# Editing a nanobody against a Zunongwangia YdeI/OmpD-associated family protein

Target, a YdeI/OmpD-associated family protein (possibly one domain) from unclassified Zunongwangia: MLKYVAEATANQKLGAIVKPEISKQLILPPELKDLFKKDEELKKDFAKLPDCKQREYGEYIIEAKKESTKQRRLEKIIPLIKKGVGLNDHYRKT

Starting nanobody: QVQLVESGGGLVQVGGSLRLSCVVSGSDFKYAQIGWYRQAPGKRREMVADINMLDRIEYAGSVKGRFTISRDNAKKTSYLQMNNVKPEDTGVYYCRLTFLGDYWGQGTQVTVSS

Backbone model:
Amino acid sequence: MLKYVAEATANQKLGAIVKPEISKQLILPPELKDLFKKDEELKKDFAKLPDCKQREYGEYIIEAKKESTKQRRLEKIIPLIKKGVGLNDHYRKT
Amino acid sequence: QVQLVESGGGLVQVGGSLRLSCVVSGSDFKYAQIGWYRQAPGKRREMVADINMLDRIEYAGSVKGRFTISRDNAKKTSYLQMNNVKPEDTGVYYCRLTFLGDYWGQGTQVTVSS
Repeated sequence: MLKYVAEATANQKLGAIVKPEISKQLILPPELKDLFKKDEELKKDFAKLPDCKQREYGEYIIEAKKESTKQRRLEKIIPLIKKGVGLNDHYRKT
Repeated sequence: QVQLVESGGGLVQVGGSLRLSCVVSGSDFKYAQIGWYRQAPGKRREMVADINMLDRIEYAGSVKGRFTISRDNAKKTSYLQMNNVKPEDTGVYYCRLTFLGDYWGQGTQVTVSS
């Protein structure tokens, strides 16, 4: 069972590297929670994103102070989430 | 290609009721912010009611308690229920949609008679 032993070894090594990165997980802002209650497909698209991209979207919404700014930012991120990209990916990868 | 069509305007007696409709095509309606605005002769266009994609609602002080905004995402339609209307409510009522752009309907006339 060579594959089985290799997986166990990889899990031990991965623990030290991954744990510090996971500490950056952001609490999902209420505006996104409310949006996802109304749109299950968008919620699934968001959940497929890597944690770092989910955090970028959450911080982008939290950063807005006015309700009009929050609305405009929600409008911007919806098509990006549907495409499976992060907030800033189009500036680097496309 | 986004189109907004208001309907339901007309003549209504003071204290009466009227329901306006705004049917939208060519937009992803469920994500839109929908506003109702009005313009009386010789006055500036003013916000009457507003509902965002999260169903958060604002009203102008002059209509609070008398008007109700709502939306039906399946029908891509917003409604403005106008109750206990006053002469000051006379004007052209416009539907506004904001999502990846800013769009207005052509308006529907509401005339309140005594």

The site is mostly helical. Target L35, L74 and I78 offer nonpolar surface, among acidic E31, D34, D39, E67 and E75, basic K38 and K82, and neutral Q71. Numbering is sequential along each chain and follows no antibody scheme.

All structures and outcomes here are model predictions, untested by experiment. Each design edits the working design, the best so far, which is initially the starting nanobody.

## Contacts across the three loops

Y31K + N52K edits CDR1 and CDR2. Binder Y31 lies against target L35 and I78 and hydrogen-bonds to D39 and K82, while binder N52 rests on target Q71. With both lysines in place, the binder is predicted to underperform the working design. Binder K31 forms a salt bridge with target D39 but sits near K82, and binder K52 only grazes the target. Repulsion from K82 may contribute, though neither edit is isolated.

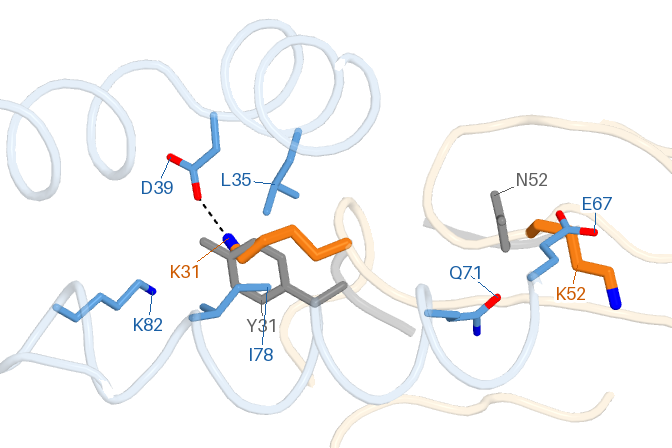
Y31K + N52K, with old side chains gray, new ones orange, and target L35, D39, E67, Q71, I78 and K82 blue. Only one of the repeated predictions is pictured each time, with dashes for its possible hydrogen bonds; the discussion ignores those that don't recur across predictions.

F99K replaces a CDR3 ring that leans on target E75. If it is introduced, binding is expected to weaken. The lysine hardly reaches E75, and binder L100 loses its backbone hydrogen bond to that residue. Packing seems more useful here than an opposite charge.

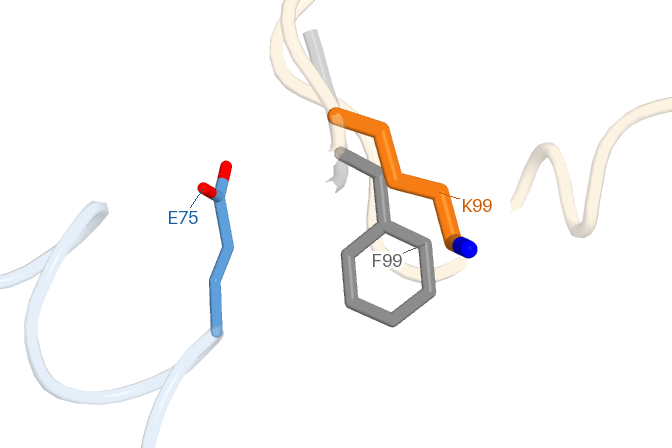
F99K beside target E75.

N52T changes the asparagine resting on target Q71. As modeled, it appears to enhance binding, and it enters the working design. The threonine still meets Q71, the backbones of binder Y31 and M53 gain hydrogen bonds to that glutamine, and binder R56 settles against target E67. The compact side chain may help both loops seat.

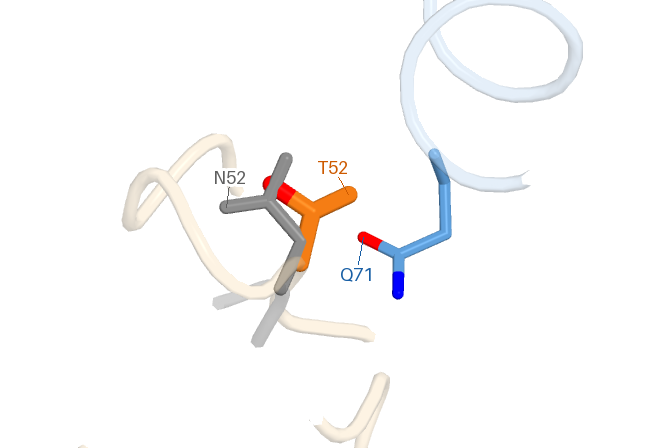
N52T beside target Q71.

## Around target K38 and D39

L54V + D55N shortens a leucine nestled among target E31, D34, L35 and L74, and neutralizes an aspartate paired with target K38. This variant is predicted to lose much affinity. The valine keeps the same neighbors, the asparagine hydrogen-bonds to K38, and binder R56 gains a salt bridge to target E31. The lost charge pair or the smaller nonpolar side chain could be responsible.

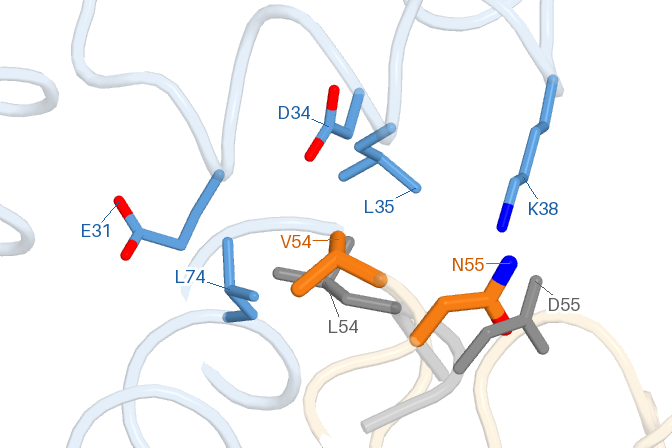
L54V + D55N with target E31, D34, L35, K38 and L74.

K30M + Y31H replaces a lysine salt-bridged to target D39 and the tyrosine covering target L35, D39, I78 and K82. With these edits, the binder outperforms the working design in the model, and both are kept. Methionine lies along target K38 and D39. Histidine retains the hydrogen bonds to target D39 and Q71 and the I78 contact. Added packing or a better-fitting ring may help, but their shares cannot be separated.

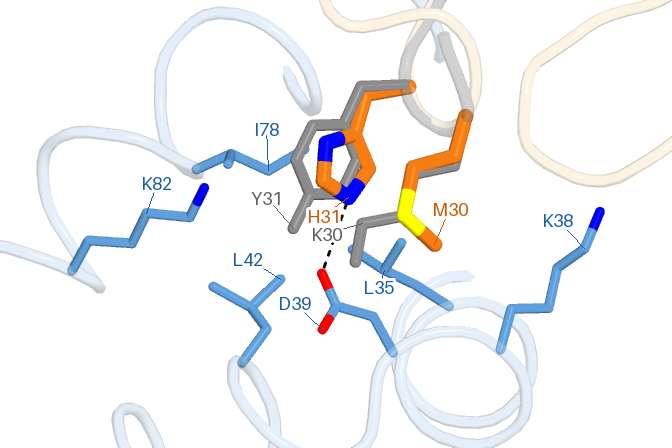
K30M + Y31H with target L35, K38, D39, I78 and K82.

## Around target Q71

T52I + T98S alters two threonines that now only brush the target, the first at Q71 and the second at Q71, R72 and E75. If both are introduced, predicted binding weakens sharply. The new side chains also make little contact, while binder M53 loses its bond to target Q71 and its I78 contact, and binder R56 loses target D34. The larger isoleucine may displace CDR2, though serine could also matter.

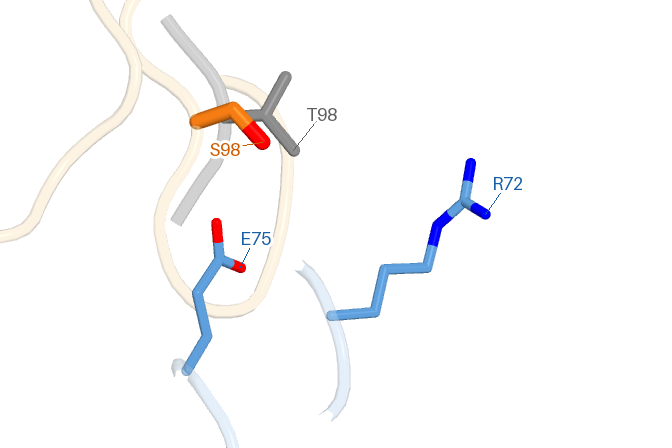
T98S with target R72 and E75.

H31I + M53W replaces the histidine bonded to target D39 and Q71, and a methionine spanning target Q71, L74, E75 and I78. The modeled pair appears to impair binding severely. No reliable pose emerges, so contacts cannot explain the result.

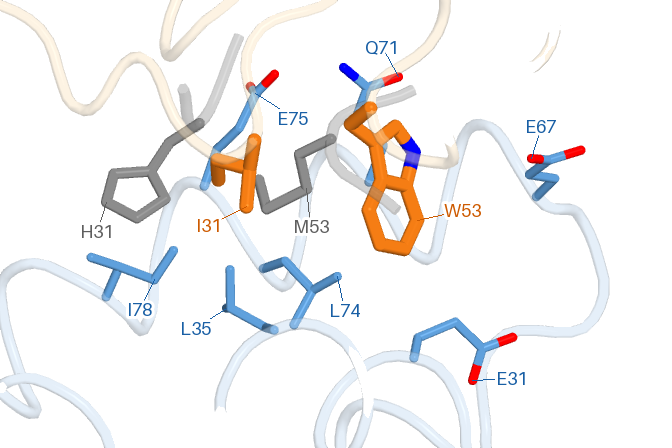
H31I + M53W with target L35, Q71, L74, E75 and I78 among the residues drawn.

A32Y enlarges a CDR1 alanine that just reaches target Q71. The variant is expected to lose a great deal of affinity. Its placement on the target is uncertain; one guess is that the ring has no room.

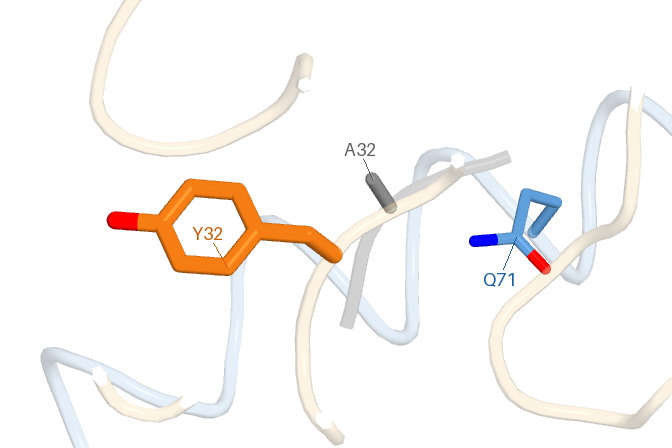
A32Y beside target Q71.

Q33H replaces a glutamine that lies against target Q71 and hydrogen-bonds to R72. With histidine there, the binder is predicted to fall far below the working design. The ring keeps the Q71 contact without the R72 bond. Binder H31 also loses its backbone bond to target Q71, and binder R56 its salt bridge to target D34, suggesting that a ring here unsettles the loops.

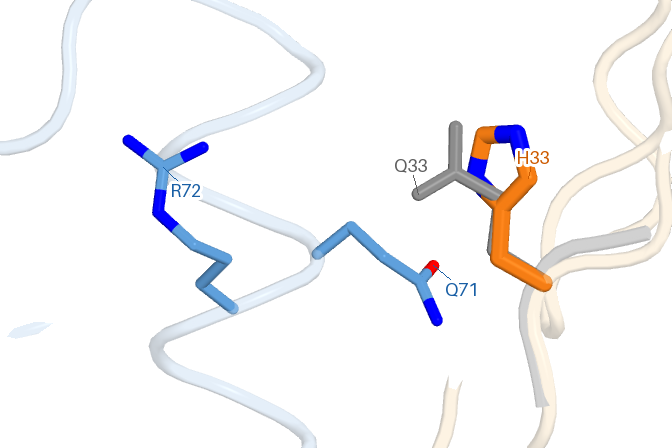
Q33H with target Q71 and R72.

Q33L + T52D changes the same glutamine and the threonine skimming target Q71. If this pair is introduced, computed binding weakens greatly. Leucine stays against Q71, but aspartate sits near the negative target E67. Binder R56 stops packing against E67, and binder M53 loses a backbone bond to target K38. Charge repulsion is a plausible contributor.

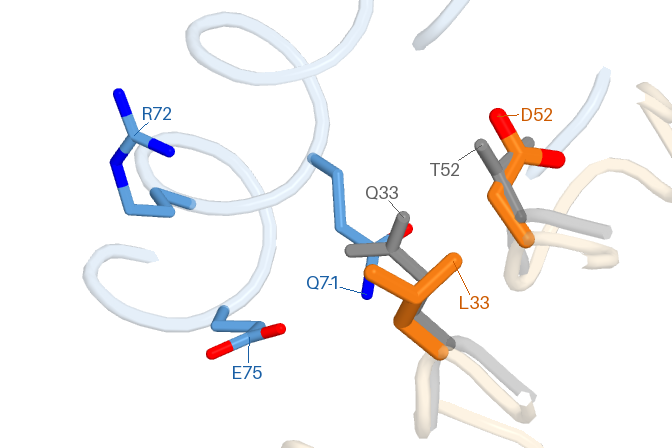
Q33L + T52D with target Q71, R72 and E75.

## Along target L74 and E75

T52V + L100F edits that threonine beside target Q71 and a leucine that holds target E75 through packing and a backbone bond. In the model, the pair appears to impair binding heavily. Phenylalanine keeps E75 and adds target P79, and valine meets Q71, but binder H31, Q33 and M53 each lose an interaction with Q71. Binder framework residue R71 also nears the like-charged target K38. These changes may outweigh the added packing.

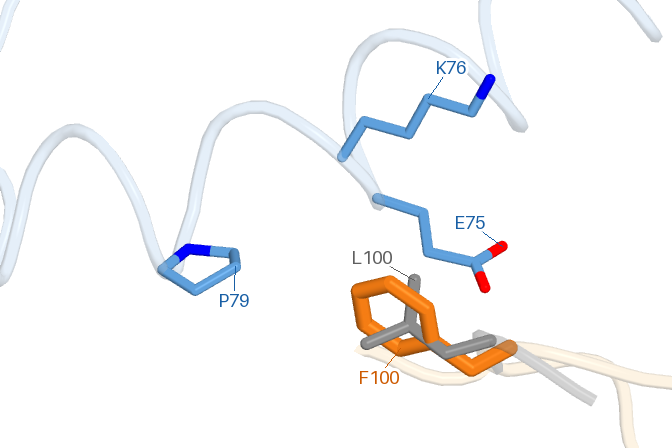
L100F with target E75, K76 and P79.

L54W enlarges the leucine among target E31, D34, L35 and L74. The variant is predicted to lose affinity. Tryptophan bonds to the backbone of target E31 and reaches E67, K70 and Q71, but leaves D34 and L35. Binder M53 loses its bond to target Q71 and its contacts with E75 and I78, so the ring probably gains its reach at that neighbor's expense.

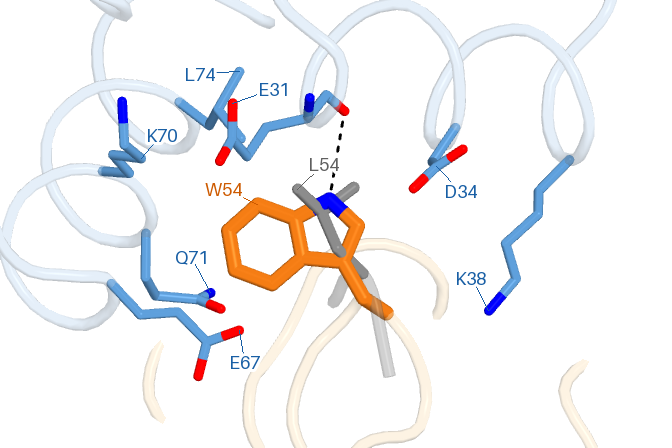
L54W with target E31, D34, K38, E67, K70, Q71 and L74.

T52S + F99D trims the threonine near target Q71 and replaces the ring on target E75. With both in place, the modeled binder underperforms the working design by a wide margin. The pose changes: serine hydrogen-bonds to E75, and aspartate only skims target P79. An acid may be unwelcome beside E75, though either edit could drive the shift.

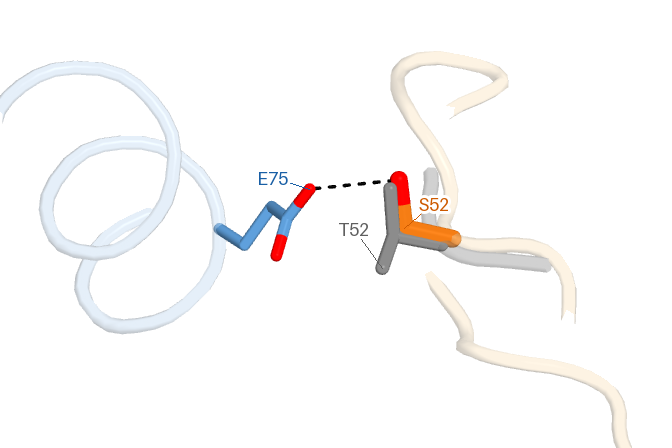
T52S beside target E75, with the old binder laid onto the new pose.

## Target E67 and Q71

Q33L + R56K replaces the glutamine touching target Q71 and R72, and an arginine salt-bridged to target D34 and E67. If both are introduced, predicted binding improves, and the pair is carried forward. Leucine rests on Q71 and lysine on E67. The R72 hydrogen bond and the arginine's salt bridges are gone, as is binder M53's contact with target E75, so the contacts do not explain the gain.

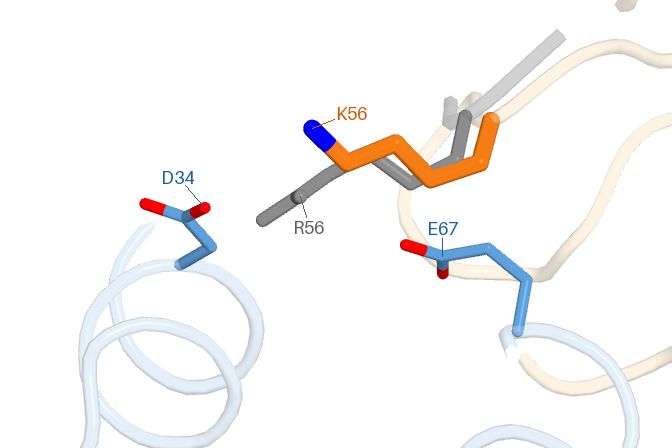
R56K with target D34 and E67.

L33Y + T52H puts rings at two positions that both now pack against target Q71. As modeled, this appears to impair binding greatly. Neither ring holds a stable target contact, binder H31 and M53 lose their backbone bonds to Q71, and binder L54 leaves target L74. Binder M53 regains target E75, but crowding around Q71 may dominate.

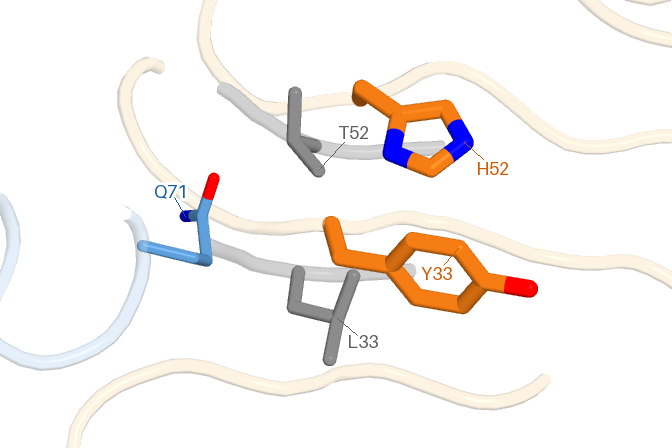
L33Y + T52H beside target Q71.

## The patch around target L35

H31S + L54P replaces the histidine touching target D39, Q71 and I78, and the leucine on target E31, D34, L35 and L74. The variant is predicted to lose affinity steeply. With no dependable pose, lost ring packing and proline strain in CDR2 remain conjectures.

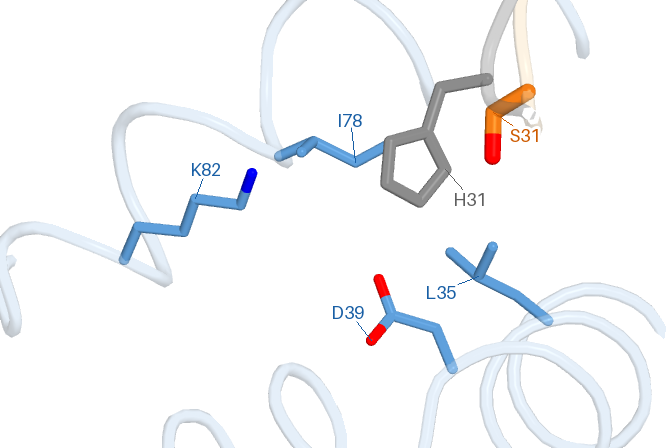
H31S with target L35, D39, I78 and K82, the variant laid onto the earlier design's pose.

L54E + F99K puts charges in place of that same leucine and the phenylalanine on target E75. With these edits, the binder is computed to trail the working design badly. It cannot be placed with confidence. F99K is already unfavorable alone in an earlier design, and glutamate near target E31 and D34 may add repulsion.

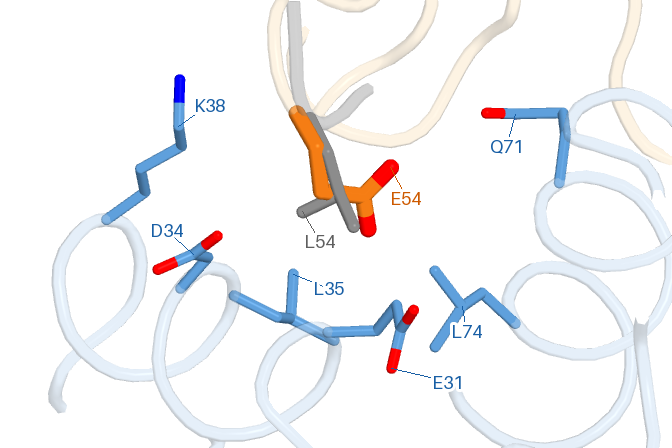
L54E with target E31, D34, L35, K38, Q71 and L74, the variant laid onto the earlier design's pose.

## The whole interface

The best design is K30M + Y31H + Q33L + N52T + R56K. It is predicted to bind far better than the start, and its modeled interface is confident.

Final sequence: QVQLVESGGGLVQVGGSLRLSCVVSGSDFMHALIGWYRQAPGKRREMVADITMLDKIEYAGSVKGRFTISRDNAKKTSYLQMNNVKPEDTGVYYCRLTFLGDYWGQGTQVTVSS

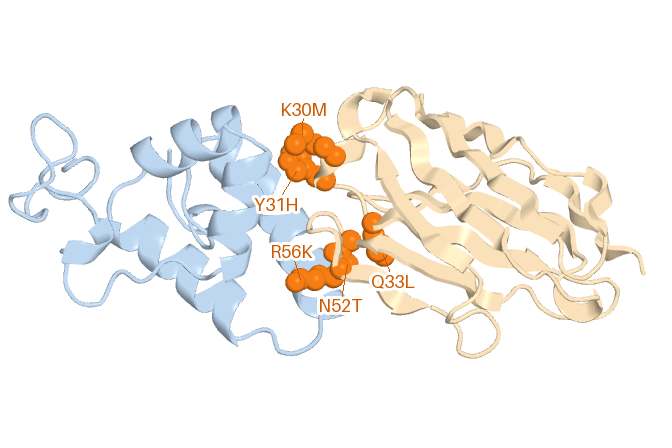
The final complex, with the target pale blue, the binder pale orange, and side chains that differ from the start as orange spheres.

The predictions favor a binder seated closely around target Q71, with backbone hydrogen bonds from binder H31 and M53 and packing from binder L33, T52 and M53. Threonine at binder position 52 is the only gain traced to a single edit. Every later replacement there fares much worse, although always alongside another edit.

Around this center, the models favor nonpolar packing even against charged residues: binder M30 on target K38 and D39, binder M53 on target L74 and I78, binder L54 on target E31, D34, L35 and L74, and binder F99 and L100 on target E75. Polar links remain from binder D28, H31 and D55 to target K82, D39 and K38, respectively, and from the binder L100 backbone to target E75. Binder K56 lies against target E67, apparently without needing a salt bridge.

The predictions argue against rings at binder positions 32, 33 and 54 and lysine at 99. Less directly, they disfavor like charges near target E67 or K82, and added contacts that cost the backbone bonds to target Q71.